# Side-chain replacements in an antibody Fv against a Paenibacillus ankyrin repeat protein

The Fv covered a surface of helices and loops on an ankyrin repeat domain-containing protein from Paenibacillus. This surface included the tryptophan-rich N-terminus and a helical face mixing acidic and hydrophobic side chains. All structures and outcomes were computed, and none was tested experimentally.

Target: MCWGWTALHQAVDLSIDGTLQTGGSPGEEPVDILEYLLDRGADVHITDSKGSSPIDVAMSYKSEKIVQFLQEYRPVQPD

Starting Fv: VH: EVQLVESGGGLVQPGGSLRLSCATSGFYSDNPNVSWVRQPPGKALEWLGFIIILGPSETTEYSASVKGRFSISRDNSQSILYLQMNTLRAEDSATYYCARIRLSGGPLNYWGQGTSVTVSS VL: DIVMTQSPSSLAVSAGEKVTMSCKSSQSLFYSNDNNNLLAWYQQKPGQSPKLLIYWASTRYSGVPDRFTGSGSGTDFTLTINGVQAEDLAVYYCKQSYDLFTFGGGTKLELK

The predicted pose of the binder on its target:
């Protein structure tokens, strides 16, 4: 799968897939890795070679929690 | 609970057609990304093709061995994917699996139990 | 197309022994964008569907015992079973996901 996925694309996919593997439900997806990447400048709108963004990955899974988290994320401002 | 269930296998004559179904459940989306894989009796696994849906895009790809004869489609109103098999040959006799693709890395992490296809020679 | 070659085609060992099997690809599976090798290992027990064991060449899937170890990079990959158990009787397949998918021919593990 050589689509030029960023770390954020992969983290979204893995967060949702990891929830599936443990028998979790929608709304239980962890966001800690997503927040870590976003705090370090990851771009929610950057697209892969097929035109899909990290938000598009979450939308394809219908993960309302991850979609909302990515859409509402605000960068941490320096003190 | 995550499930994939294949159906539609059976006996078919050479040159015939058959449509297999892959019913999916327990995924967040009713549109999981799926690969079809077959296994002739006593032989190795063979990848056939996949359907991947991300955002507005739908991508289907096929192995050279079946390209032009097999096609993968989806019923948008139901959690069912199809493998249409045309111009069947004796060497297409196999157990057919559908399997969920995890896009990160591309592993097949959930598999159905398979459906048997026999093409009489 | 990427060709995957597994060896040996079969082997037999006693319970508790270490088993090593090889998977070689016709071209590198290392994807520099991800810093990952796009190779997975599957186990298929008699009469069962395949199960995922290892992805990214060396990452164990959830629930896979730690006696299963994947290693290697580029074109040469190894699955190792440290202390084979009776339930490990299966055929083991490698699969590349770099350019479409391709399975290897499998390695059949038999217990003496």

Binder residues are labelled heavy or light and numbered sequentially along each chain, without an antibody numbering scheme. Each round was compared with the parent sequence, the best design at that point.

## Heavy R to I at position 102

Heavy R102, in CDR-H3, lay against target L14 and formed a salt bridge with D17. The variant showed a loss of predicted affinity. Isoleucine touched only target D17, without the charge pairing, and its β-branched shape may have fitted poorly beside L14.

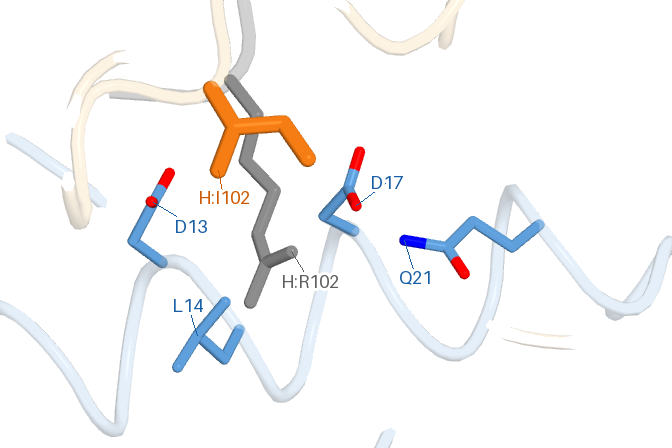
Heavy R to I at position 102, with the old side chain gray, the new one orange, and target D13, L14, D17 and Q21 blue. Here and below, any dashes link polar atoms that lie close in one sampled model; the text counts only contacts that most of the models share.

## Heavy L to K at position 103

Heavy L103 rested against target W5. With lysine, predicted binding was far worse. The complex could not be modelled reliably, but a charged amine plausibly suited this hydrophobic contact poorly.

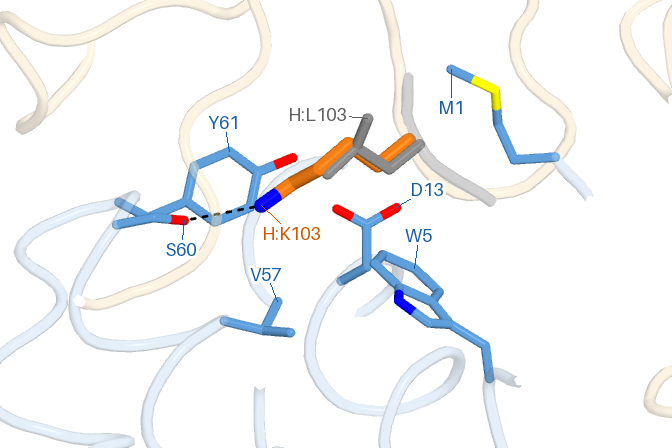
Heavy L to K at position 103, with target M1, W5 and D13.

## Heavy Y to L at position 28

Heavy Y28, in CDR-H1, contacted target I16, T19, L20, P26 and E29. Computed binding after the replacement was reduced. Leucine reached only target L20, suggesting that a broad ring was needed to span this patch.

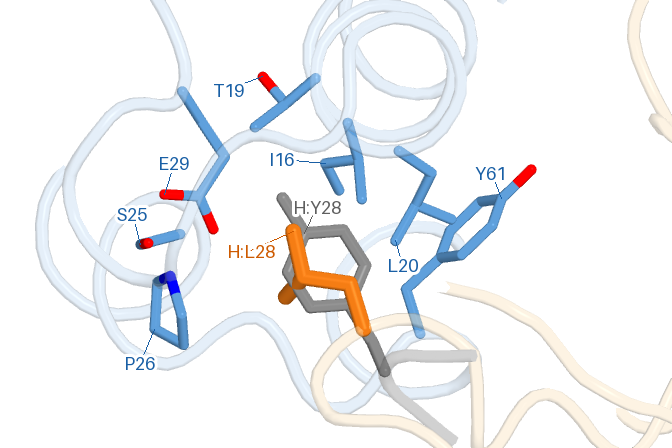
Heavy Y to L at position 28, with target I16, T19, L20, P26 and E29.

## Light N to L at position 33

Light N33, in CDR-L1, touched target G4 and hydrogen-bonded to the W5 backbone. The leucine variant was predicted to bind about as tightly and was not kept. Leucine only grazed those residues, though new heavy-chain contacts with target L20 and S52 may have compensated.

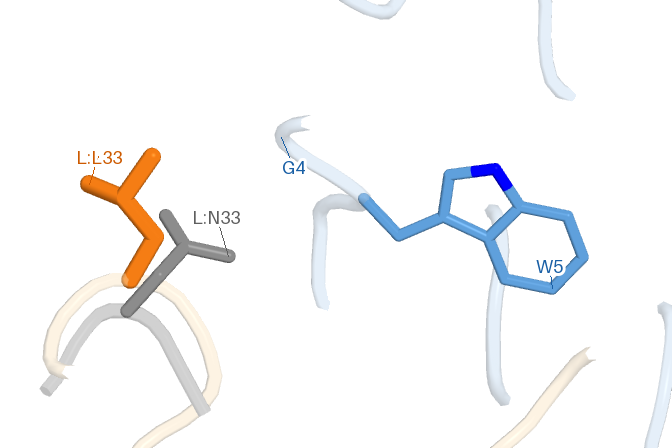
Light N to L at position 33, with target G4 and W5.

## Heavy R to N at position 102

The parent sequence still had heavy R102 against target L14 and D17. The asparagine mutant looked like a large step backward in the prediction. No dependable binding geometry emerged, but a short polar side chain probably supplied neither arginine's charge nor its aliphatic surface.

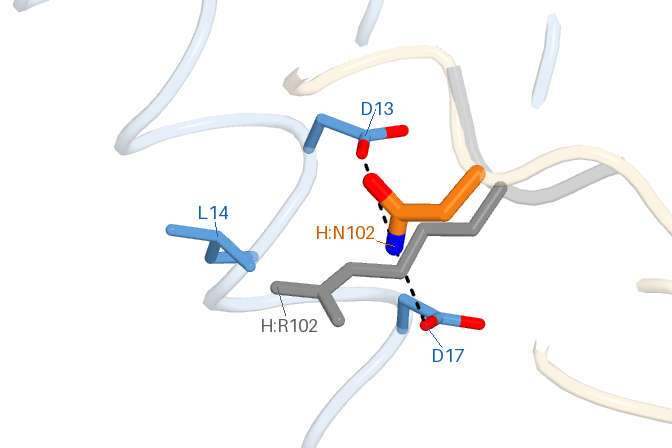
Heavy R to N at position 102, with target D13, L14 and D17.

## Heavy S to T at position 104

Heavy S104 touched target L14 and hydrogen-bonded to D13 through both backbone and side chain. With threonine, the modelled interface became stronger, and the variant became the parent sequence. Threonine preserved these interactions and also reached target Q10, so its extra methyl group probably added packing while the hydroxyl kept its role.

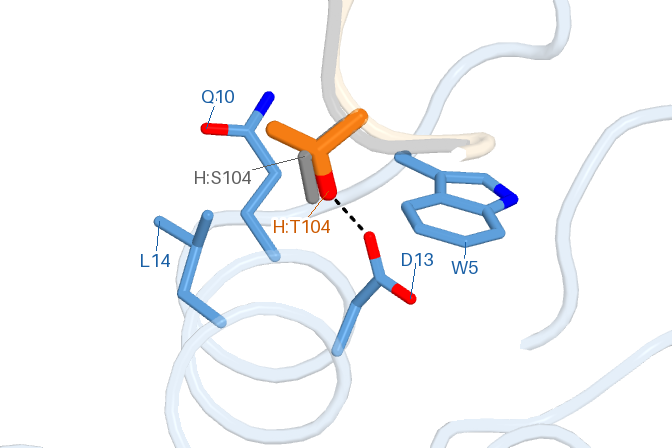
Heavy S to T at position 104, with target Q10, D13 and L14.

## Heavy L to Y at position 103 and G to S at position 105

Heavy L103 contacted target W5, while heavy G105 only brushed target M1. The pair brought a large loss of predicted affinity. The Fv could not be placed with confidence. A bulkier ring or a less flexible loop could have been responsible, and the round did not separate them.

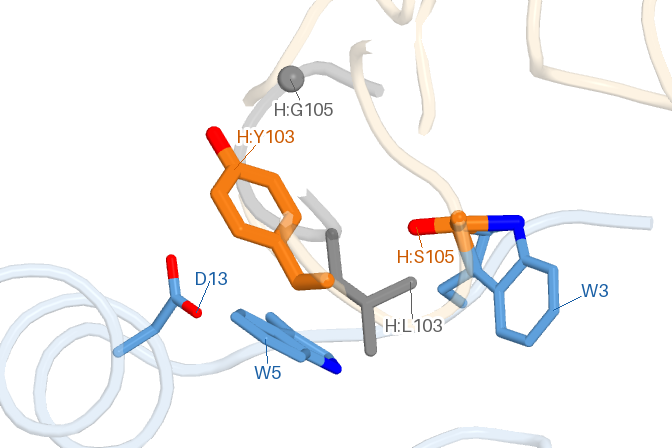
Heavy L to Y at position 103 and G to S at position 105, with target W3, W5 and D13.

## Heavy Y to F at position 28

In this parent sequence, heavy Y28 met target I16, L20, S25, P26 and E29. Under the replacement, predicted binding was essentially unaffected, and tyrosine stayed. Phenylalanine covered much the same patch, adding target T19, Y61 and S63 but leaving S25. The ring apparently mattered more than its hydroxyl.

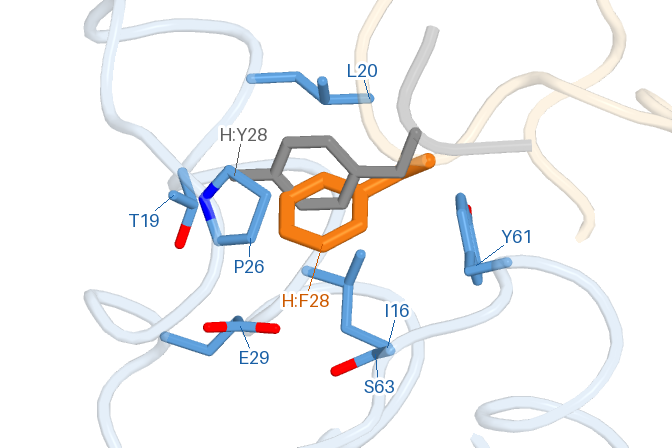
Heavy Y to F at position 28, with target I16, L20, P26 and Y61.

## Heavy L to I at position 54

Heavy L54, in CDR-H2, sat against target W3, S52 and V57, with a backbone hydrogen bond to S52. Computed binding was about unchanged, so leucine remained. Isoleucine kept these contacts and added target D56, suggesting that either hydrophobic shape fitted.

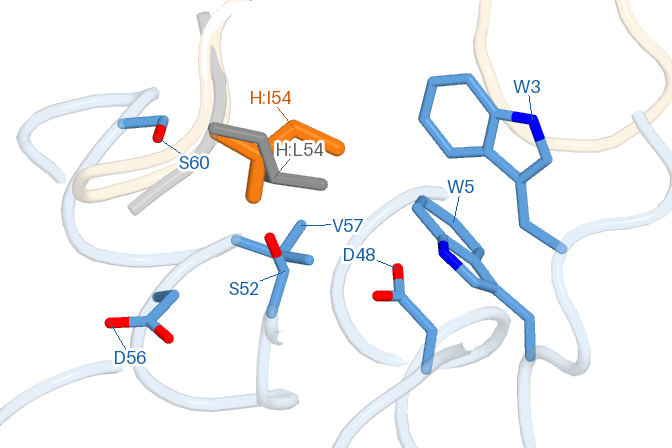
Heavy L to I at position 54, with target W3, S52, D56 and V57.

## Heavy N to S at position 109

Heavy N109, in CDR-H3, made only marginal contact with target D17 in this parent sequence. The serine variant was expected to bind with similar tightness and was not adopted. Serine had no persistent target contact, but there was probably little to lose.

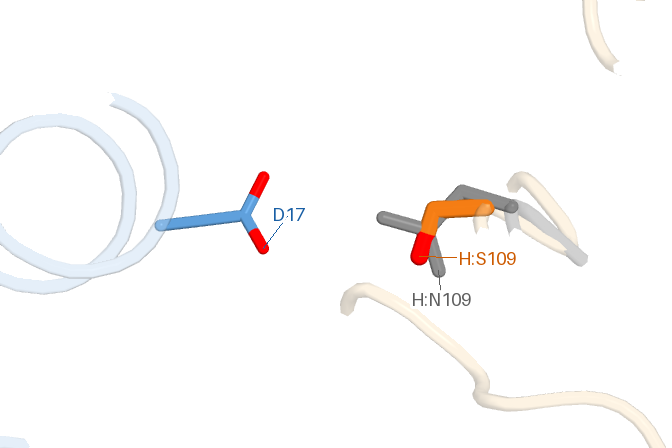
Heavy N to S at position 109, with target D17.

## Heavy R to L at position 100

Heavy R100, in CDR-H3, formed a salt bridge with target D17 and both touched and hydrogen-bonded to Y61. The modelled mutant looked like a major setback. It gave no trustworthy structure, though leucine's inability to make either polar interaction was a likely cause.

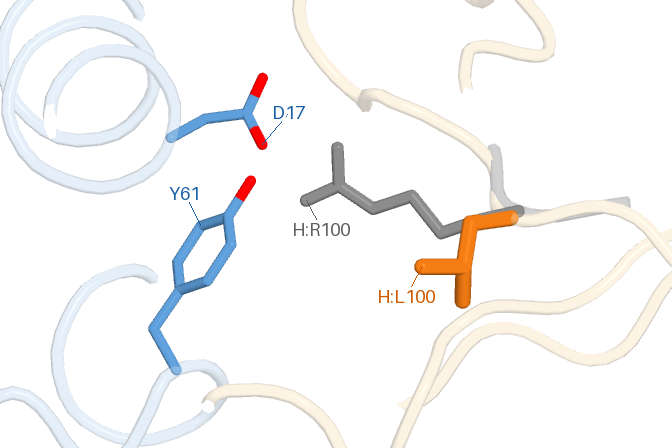
Heavy R to L at position 100, with target D17 and Y61.

## Light Y to F at position 31

Light Y31, in CDR-L1, lay on target C2 and hydrogen-bonded to the G4 backbone. With phenylalanine, the predicted interface became weaker. The ring stayed on target C2, but the bond to G4 disappeared, as did that between light N33 and target W5. The hydroxyl probably helped align this loop with the target's N-terminus.

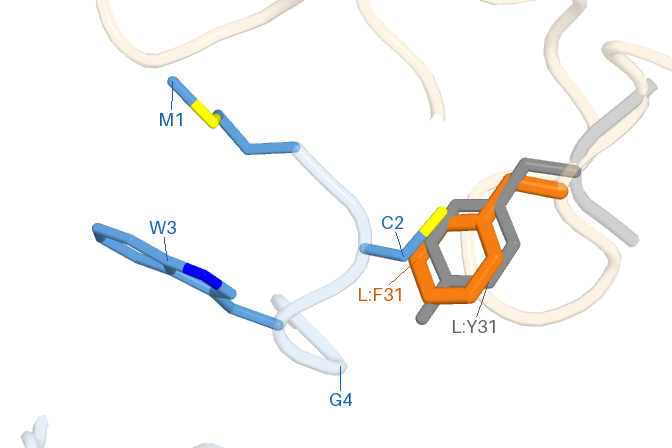
Light Y to F at position 31, with target C2 and G4.

## Heavy S to G at position 57

Heavy S57, in CDR-H2, hydrogen-bonded to the backbone of target K50. The variant's predicted affinity was near parity, and serine was retained. Glycine made no lasting target contact, which suggested that the bond contributed little.

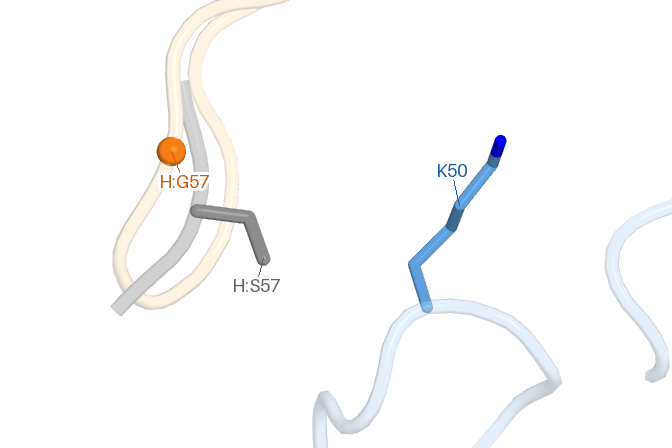
Heavy S to G at position 57, with target K50.

## Heavy G to I at position 55

Heavy G55, in CDR-H2, only skimmed target S52 and D56. With isoleucine, predicted binding was far better, and the replacement joined heavy T104 in the parent sequence. The side chain settled against target D56 and M59, while its backbone hydrogen-bonded to S52 and S60. Neighbouring heavy P56 also reached target G51. Isoleucine probably covered unused surface and steadied the loop.

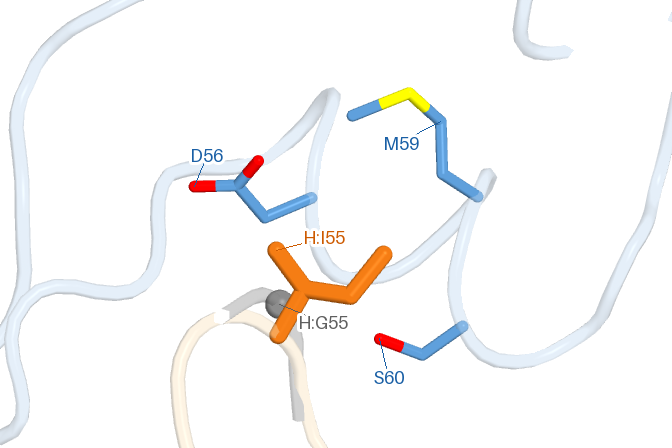
Heavy G to I at position 55, with target D56, M59 and S60.

## Heavy R to D at position 100

Heavy R100 kept its salt bridge with target D17 in the new parent sequence. Computed binding after the replacement was greatly reduced. Aspartate put a negative charge beside target D17, probably turning attraction into repulsion. Together with the leucine result, this pointed to a need for positive charge here.

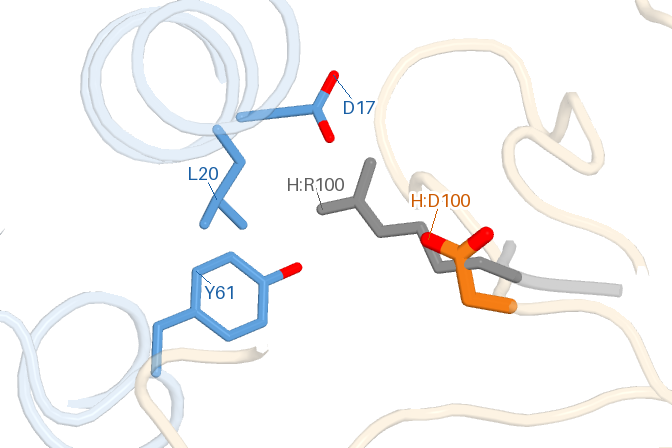
Heavy R to D at position 100, with target D17, L20 and Y61.

## Heavy Y to F at position 28 and R to L at position 102

Heavy Y28 now touched target L20, P26 and E29, while heavy R102 lay against target L14 and paired with D17. The sequence containing both replacements was predicted to bind more tightly and became the parent sequence.

Heavy F28 kept tyrosine's contacts and added target I16, T19, S25, K62 and S63. Heavy L102 gave up the salt bridge but, unlike isoleucine, touched both target L14 and D17. Elsewhere, the heavy L103 backbone gained a hydrogen bond to target D13, and heavy D30 lost its salt bridge with target K62. Better packing may have outweighed the lost charge pairs. Neither replacement could be credited alone, since phenylalanine had been neutral in an earlier parent sequence and leucine was never tried singly.

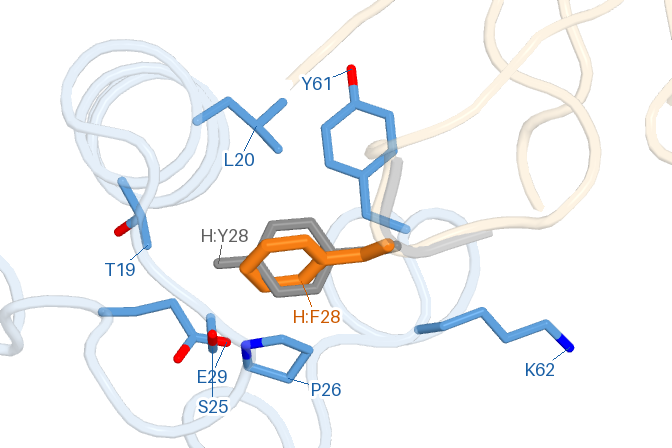
Heavy Y to F at position 28, with target T19, L20, S25, P26, E29 and K62.

## The resulting design and the target's preferences

The best design carried four heavy-chain replacements: Y to F at position 28, G to I at position 55, R to L at position 102 and S to T at position 104. Its predicted binding was far better than that of the starting Fv, and its interface was modelled with confidence.

Final Fv: VH: EVQLVESGGGLVQPGGSLRLSCATSGFFSDNPNVSWVRQPPGKALEWLGFIIILIPSETTEYSASVKGRFSISRDNSQSILYLQMNTLRAEDSATYYCARILLTGGPLNYWGQGTSVTVSS VL: DIVMTQSPSSLAVSAGEKVTMSCKSSQSLFYSNDNNNLLAWYQQKPGQSPKLLIYWASTRYSGVPDRFTGSGSGTDFTLTINGVQAEDLAVYYCKQSYDLFTFGGGTKLELK

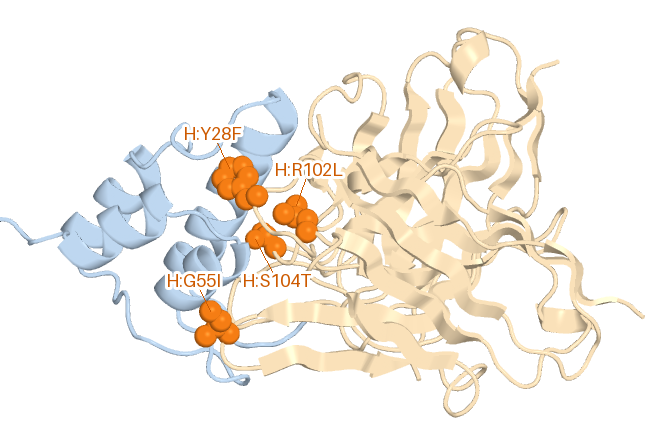
The final complex, with the target pale blue, the binder pale orange and the replaced side chains as orange spheres.

In CDR-H3, the predictions favored arginine at heavy 100 opposite target D17, leucine at heavy 103 against target W5, and threonine at heavy 104 bonded to target D13. Heavy 102 appeared to need a side chain reaching both target L14 and D17, either arginine or, alongside heavy F28, leucine. Around this loop, they favored an aromatic ring at heavy 28, isoleucine at heavy 55 against target D56 and M59, and tyrosine with its hydroxyl at light 31. Heavy 54 accepted leucine or isoleucine, and heavy 57, heavy 109 and light 33 tolerated the replacements tried.

The predictions disfavored removing or reversing the charge at heavy 100, placing asparagine or isoleucine at heavy 102, and exchanging the ring at heavy 28 for leucine. They also argued against lysine at heavy 103, and against tyrosine there combined with serine at heavy 105.